A phenylalanine on one of the target's helices, with two more phenylalanines nearby, gives this binding site its aromatic character. The target is a lysozyme inhibitor LprI N-terminal domain-containing protein from Fluviispira, and the sequence shown may be one domain of it. Every structure and binding outcome here is computed; none is measured.

Target sequence: MIKLIKMAIVITPILFVTNSFSQEMSMTERNQIEQDCNASNQRNMEILRAYGNRTVSAETLLQKCINSRIEISIFNSYNTIENTQELYSYTVSALENKLAELQNINTPESILEYKCLEKQKFAIEFATLANESFLKRALITANNLLRFNCDK

Starting design, an 80-residue minibinder: MTDLEELKELIKKLEKLEEKLKKEEITADDLDEFRDTFLDAERVVVIMHRRGADPKIIKEHVDILEDIADSFAPFEDYLF

Predicted structure:
């Protein structure tokens, strides 16, 4: 698993835009997420200045980092299934039900959502062949996709 | 093309992106390509497993994909 997170002392005023759920996070947890994401964003923006046909703004990348880590915290706040195998069974069942529903709608939006969720279902199955850390992360991602939709 | 041949092709693409990362030439488009290619590789491994591929072959390629993912650790929050 990844050990390359570097500690950095960066003081940057960052506007933190999340749903109302973020109000329940501790100040310490919010500060740590912002600090870690500021460090990551500095490094990522240095790399991304090498230019393809597309530019990602520093603010967009920072918000993706913050939102991703908040989503993990949010999942932990509502999830009651501590057993990973039970969470797996619940999550796969929910995905299969949603995929079946989407397949009957056949709109541009439902087709995109179907493809997104189907890829995540494969990611979960791959994670069972890999390790428990991969599996736990894949299950968190899947539950958030089900709760917040793939493109939102 | 066999599943294994498709997987090896996908891994070659991931390895090219890993080379760009090591040279600090990686771009936002490259990170998007990495995410999509990695998801496709995961899918092919799952299909191979469902079709009864040799467990040693499955393990070998799971390990390769894990090692490649470790190389992209700095972008974990962007990619995964």

The binder's second and third helices meet the target around Phe126, while its middle loop and C-terminal tail reach target residues between Asn44 and Arg69. Each round compares one binder mutation with the parent, the best design so far.

## Round 1

Q: What happens when Leu65, in the binder's third helix, becomes lysine?

A: With p.Leu65Lys, predicted affinity falls. Leucine rests against target Phe126, whereas lysine only grazes target Asn53 in a different binding arrangement. A charged side chain is probably a poor substitute for hydrocarbon beside that ring.

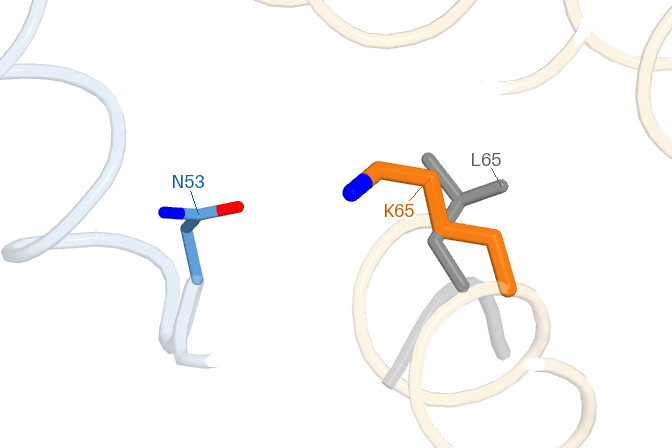
p.Leu65Lys near target Asn53, with the old binder overlaid on the new pose, the old side chain gray, the new one orange and target residues blue. These views use one predicted model apiece and draw its polar contacts as dashes; the description keeps to bonds found in a majority of the models.

## Round 2

Q: How does histidine fare in place of Glu66, next along the same helix?

A: The calculation strongly disfavors p.Glu66His. Histidine keeps glutamate's hydrogen bond to target Asn131 and its contact with Phe134, but loses Ala130. Elsewhere, one contact forms and two disappear. The rigid ring may fit this surface less well than a flexible chain.

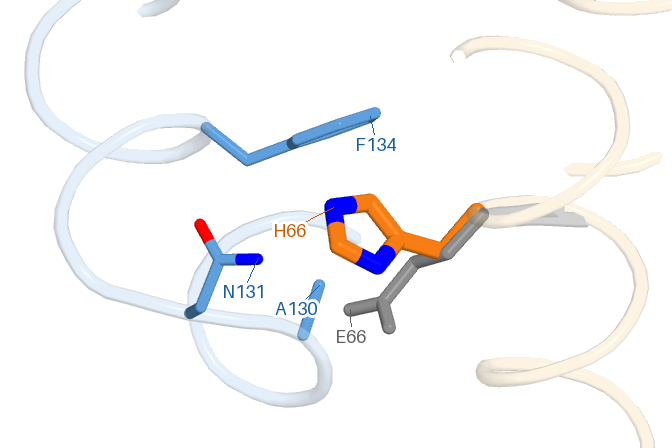
p.Glu66His with target Ala130, Asn131 and Phe134.

## Round 3

Q: What does leucine do at Val46, in the second helix?

A: Predicted affinity falls sharply with p.Val46Leu. Valine touches target Phe122, Glu125 and Phe126; leucine keeps only the first two. The binder moves, and a new salt bridge from its Asp40 to target Lys119 does not compensate. The longer side chain may push the helix out of position.

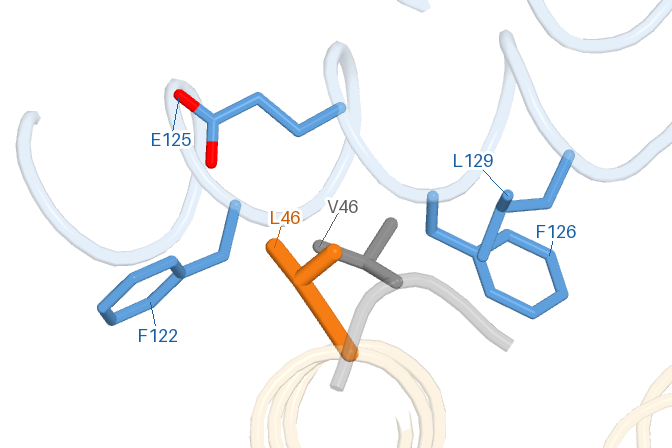
p.Val46Leu with target Phe122, Glu125, Phe126 and Leu129.

## Round 4

Q: What follows from lengthening Asp29, early in the second helix?

A: p.Asp29Glu leaves predicted affinity about level, so the parent stays. Aspartate lies against target Arg54, which glutamate merely brushes as the binder repositions. Binder Phe75 picks up target Leu48. Close contact with Arg54 seems dispensable.

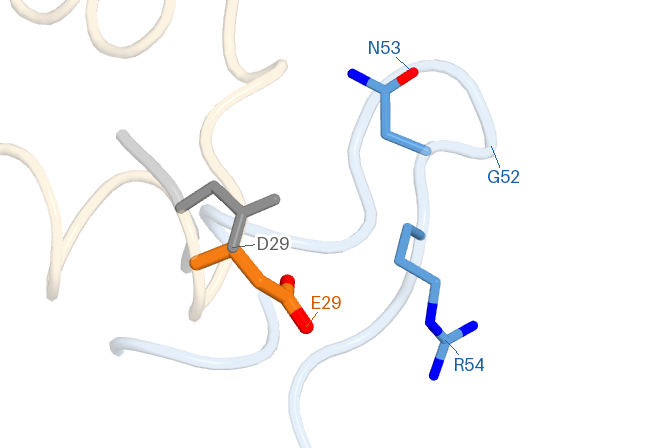
p.Asp29Glu with target Gly52, Asn53 and Arg54.

## Round 5

Q: And from shortening Glu42, in the same helix?

A: The calculation is essentially indifferent to p.Glu42Asp, and it is not kept. Glutamate touches target Ala123 and Phe126, while aspartate reaches only Phe126. The binder moves, losing two outlying contacts but bringing its Phe38 against that ring, which may offset the losses.

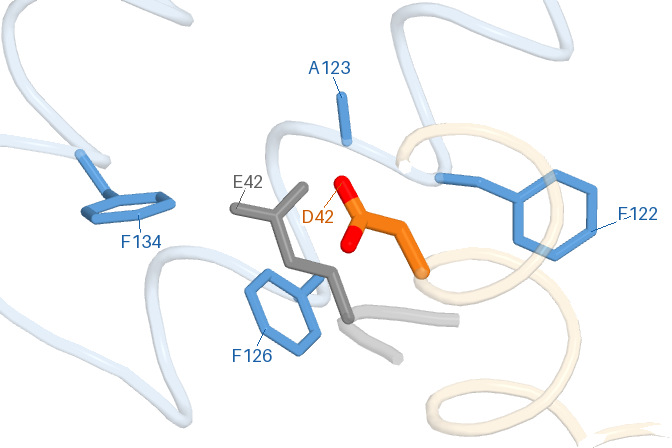
p.Glu42Asp with target Phe122, Ala123, Phe126 and Phe134.

## Round 6

Q: How does serine compare with Asp77 in the binder's tail?

A: Predicted affinity hardly changes with p.Asp77Ser, and the parent stands. Aspartate contacts target Cys65 and forms a salt bridge with Arg69; serine just skims Lys64, Cys65 and Ser68. Contacts are traded elsewhere as the binder resettles, so the salt bridge appears replaceable.

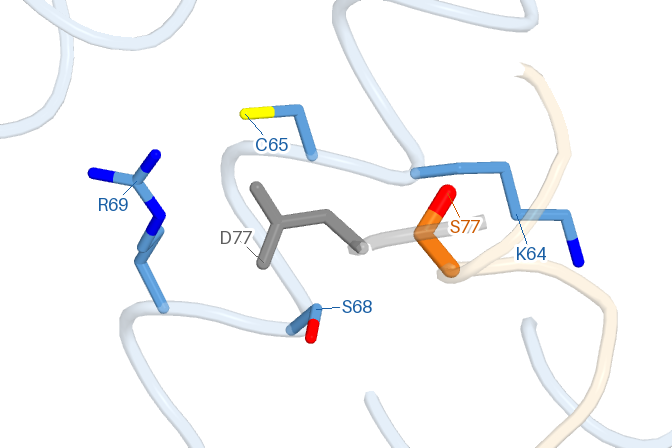
p.Asp77Ser with target Lys64, Cys65, Ser68 and Arg69.

## Round 7

Q: What is the effect of tryptophan at position 42?

A: p.Glu42Trp is heavily disfavored by the calculation. Glutamate fits against target Ala123 and Phe126, but with tryptophan the binder cannot be placed reliably, so there are no new contacts to interpret. The double ring may be too large for the space.

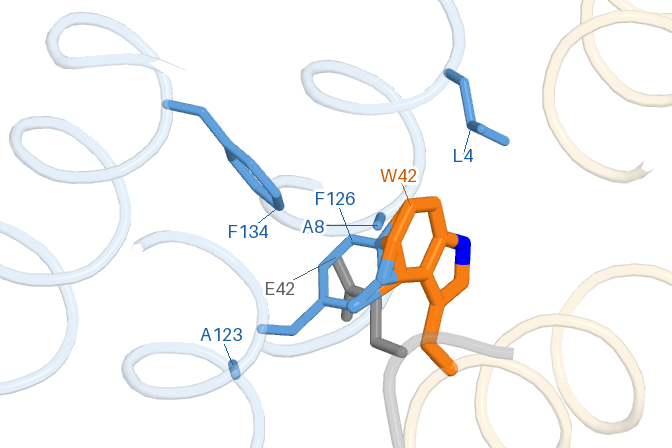
p.Glu42Trp with target Leu4, Ala8, Ala123, Phe126 and Phe134.

## Round 8

Q: How does isoleucine serve at position 46?

A: Predicted affinity falls with p.Val46Ile, though less than with leucine. Isoleucine touches the same target residues as valine, Phe122, Glu125 and Phe126, so the contacts do not explain the loss. Both results suggest little room for an extra carbon.

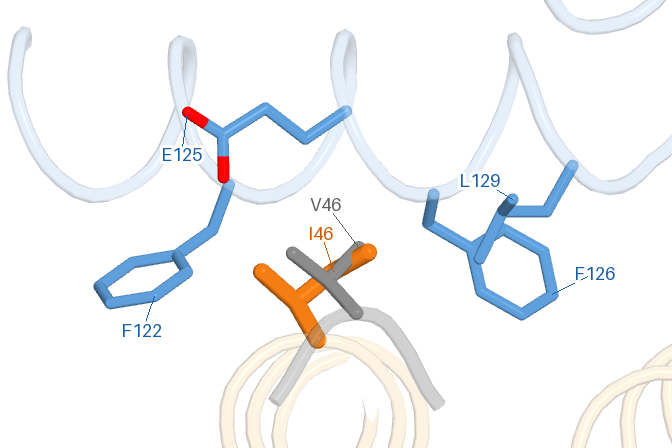
p.Val46Ile with target Phe122, Glu125, Phe126 and Leu129.

## Round 9

Q: What about tyrosine at position 42?

A: p.Glu42Tyr brings a steep fall in predicted affinity. Glutamate's seat on target Ala123 and Phe126 gives way to a complex too uncertain to read. Taken with tryptophan, this suggests that bulky rings do not fit here, despite the aromatic neighbor.

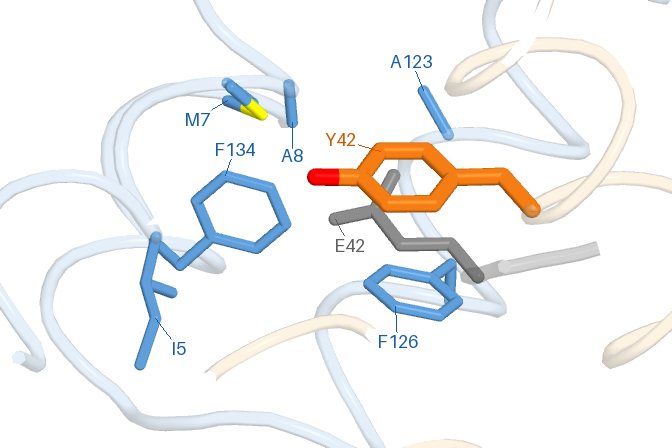
p.Glu42Tyr with target Ile5, Met7, Ala8, Ala123, Phe126 and Phe134.

## Round 10

Q: What does methionine do at position 66?

A: Predicted affinity rises with p.Glu66Met, which becomes the parent. Methionine gives up the hydrogen bond to target Asn131, keeps Ala130 and Phe134, and adds Phe126. Since histidine retains that bond and fares badly, flexible nonpolar packing probably matters more here than hydrogen bonding.

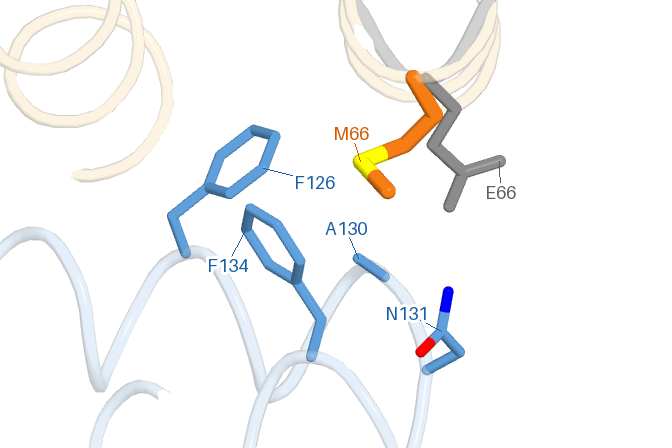
p.Glu66Met with target Phe126, Ala130, Asn131 and Phe134, the old binder overlaid on the new pose.

## Round 11

Q: What happens when Glu42 becomes its amide, glutamine?

A: The calculation favors p.Glu42Gln, and it joins Met66 in the parent. Both side chains touch target Ala123 and Phe126. Glutamine keeps the slim shape without the charge, which plausibly suits these nonpolar partners. A new backbone hydrogen bond between binder Phe80 and target Thr141 may also contribute.

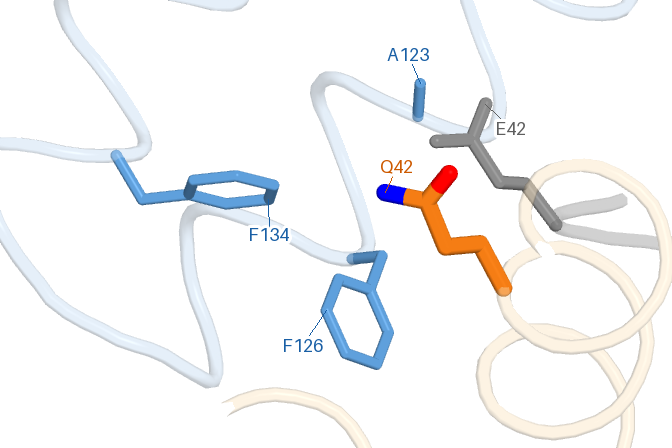
p.Glu42Gln with target Ala123, Phe126 and Phe134.

## Round 12

Q: How does the design respond to glutamate at Asp70, in the third helix?

A: p.Asp70Glu lowers predicted affinity. Neither residue holds a consistent contact with the target, so the effect is presumably indirect. The tail loses its hold on target Ile47 and Leu61, along with the salt bridge that binder Asp77 now makes to target Arg137.

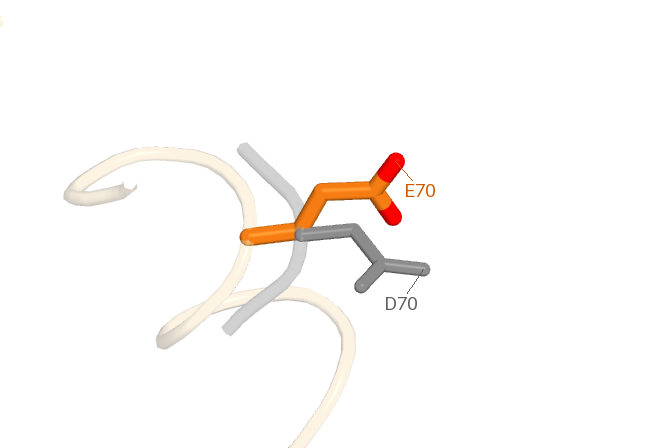
p.Asp70Glu, with no target residue close enough to draw.

## Round 13

Q: What comes of exchanging Ile26, in the middle loop, for its isomer leucine?

A: p.Ile26Leu is disfavored by the calculation. Isoleucine sits against target Tyr51, whereas leucine makes only glancing contact with Thr55 and Val56. Binder contacts with target Phe134, Ile47 and Arg137 also go. Branching close to the backbone may help seat this loop.

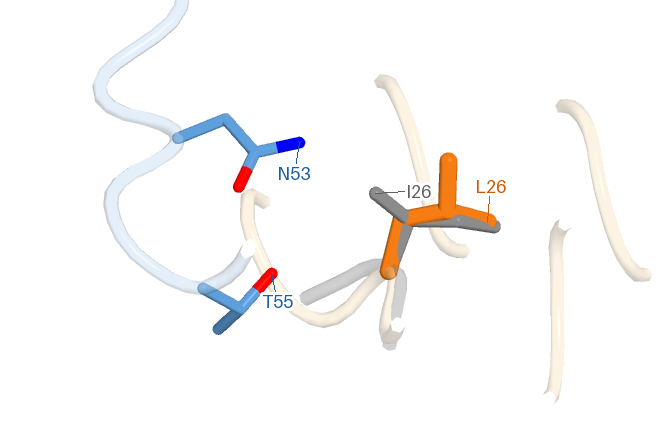
p.Ile26Leu with target Asn53 and Thr55, the old binder overlaid on the new pose.

## Round 14

Q: How does proline perform at position 77?

A: Predicted affinity holds roughly steady with p.Asp77Pro, which is not carried forward. Aspartate's salt bridge to target Arg137 is exchanged for proline contacts with Lys64 and Ser68 as the binder moves. As with serine, the position seems not to require an acid.

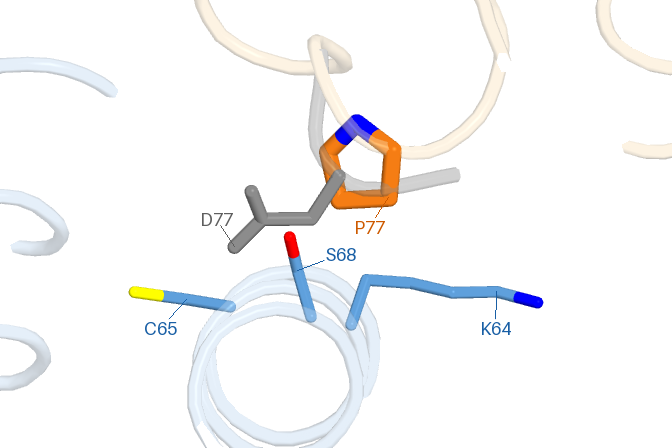
p.Asp77Pro with target Lys64, Cys65 and Ser68, the old binder overlaid on the new pose.

## Round 15

Q: What does isoleucine do in place of Glu24, in the middle loop?

A: The calculation has no clear preference about p.Glu24Ile, so the parent is retained. Glutamate touches target Tyr51, while isoleucine hydrogen-bonds to Asn53 through the backbone. Such a bond needs no particular side chain, and the gains and losses elsewhere appear to balance.

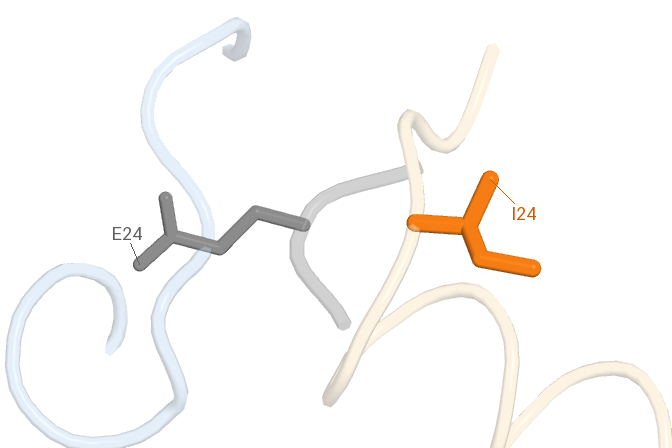
p.Glu24Ile, the old binder overlaid on the new pose, with no target residue close enough to draw.

## Round 16

Q: What happens when Phe72, just past the third helix, becomes leucine?

A: With p.Phe72Leu, predicted affinity rises, and the mutation enters the parent. Phenylalanine has no lasting target contact, and leucine only brushes Asn44, Leu48 and Leu61. The benefit probably comes from the binder resettling. Its Glu25 now meets target Ser57, and its Ile26 lies against target Thr60 with a backbone hydrogen bond, replacing loop-region contacts with target Tyr51 and Val56.

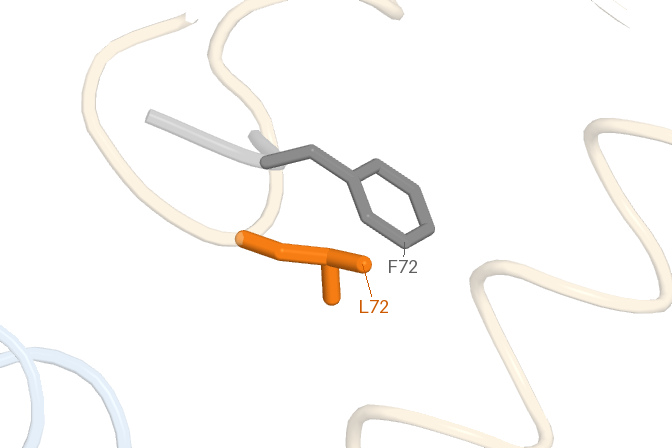
p.Phe72Leu, the old binder overlaid on the new pose, with no target residue close enough to draw.

## Round 17

Q: What is the effect of adding a hydroxyl to Phe75, in the tail?

A: The calculation disfavors p.Phe75Tyr. In this parent, phenylalanine lies against target Ser133 and Phe134, but tyrosine finds no stable partner. Binder Glu76 also loses its backbone hydrogen bond to target Arg137. The hydroxyl may be hard to accommodate where the plain ring fits.

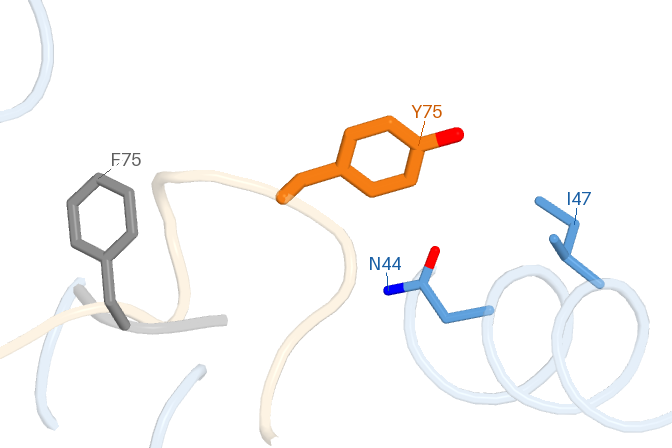
p.Phe75Tyr with target Asn44 and Ile47, the old binder overlaid on the new pose.

## Round 18

Q: How does lysine fare at position 46, beside target Glu125?

A: Predicted affinity falls a long way with p.Val46Lys. Valine nestles among target Phe122, Glu125 and Phe126, while the lysine variant yields no trustworthy placement. Length and charge between two aromatic rings probably outweigh any attraction to the glutamate.

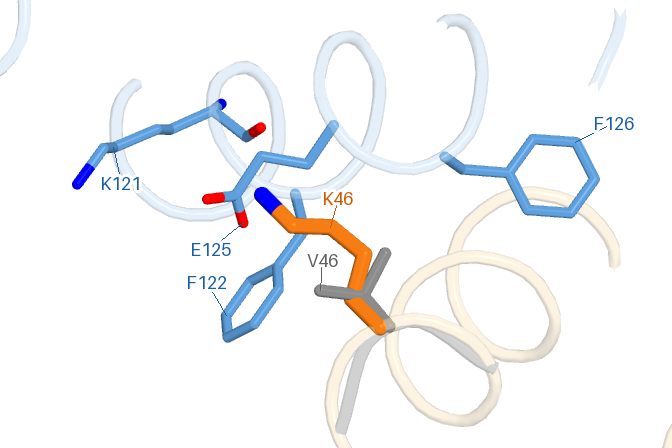
p.Val46Lys with target Lys121, Phe122, Glu125 and Phe126, the variant overlaid on the earlier design's pose.

## Round 19

Q: What does glutamate do in place of Leu79, near the binder's C terminus?

A: p.Leu79Glu makes predicted affinity fall. Leucine lightly touches target Phe134, and glutamate keeps no regular contact. The binder moves, gaining some contacts but losing the middle loop's hold on target Ser57 and Thr60. The nonpolar residue may help position the tail.

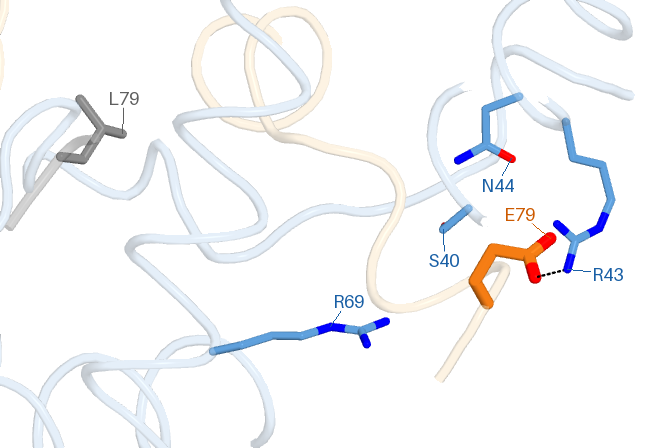
p.Leu79Glu with target Ser40, Arg43, Asn44 and Arg69, the old binder overlaid on the new pose.

## The resulting design

The best design carries p.Glu42Gln, p.Glu66Met and p.Phe72Leu. Its predicted affinity is far above that of the start, and its interface is modelled with confidence.

Final sequence: MTDLEELKELIKKLEKLEEKLKKEEITADDLDEFRDTFLDAQRVVVIMHRRGADPKIIKEHVDILMDIADSLAPFEDYLF

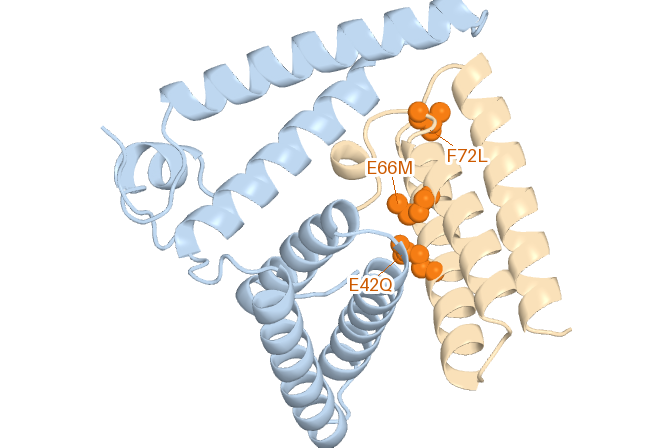
The whole final complex, with the target pale blue, the binder pale orange and the side chains that differ from the start as orange spheres.

## What this target wants

The predictions favor close, largely nonpolar packing around target Phe126, which binder Gln42, Val45, Val46, Val62, Leu65 and Met66 all touch. Position 46 does best with compact valine, 42 with slim, neutral glutamine, 65 with leucine rather than lysine, and 66 with flexible methionine spanning target Phe126, Ala130 and Phe134.

Around this core, the calculation prefers isoleucine at 26, aspartate at 70, leucine at 72 and 79, and phenylalanine at 75 against target Ser133 and Phe134. Modelled salt bridges join binder Arg50 to target Glu125 and binder Asp32 to target Lys64, though neither is tested by mutation. Positions 24, 29 and 77 tolerate the replacements tried.

The predictions argue against bulky rings at 42, side chains larger than valine at 46, histidine at 66, a hydroxyl on the ring at 75, and charges in place of the nonpolar residues at 46, 65 and 79.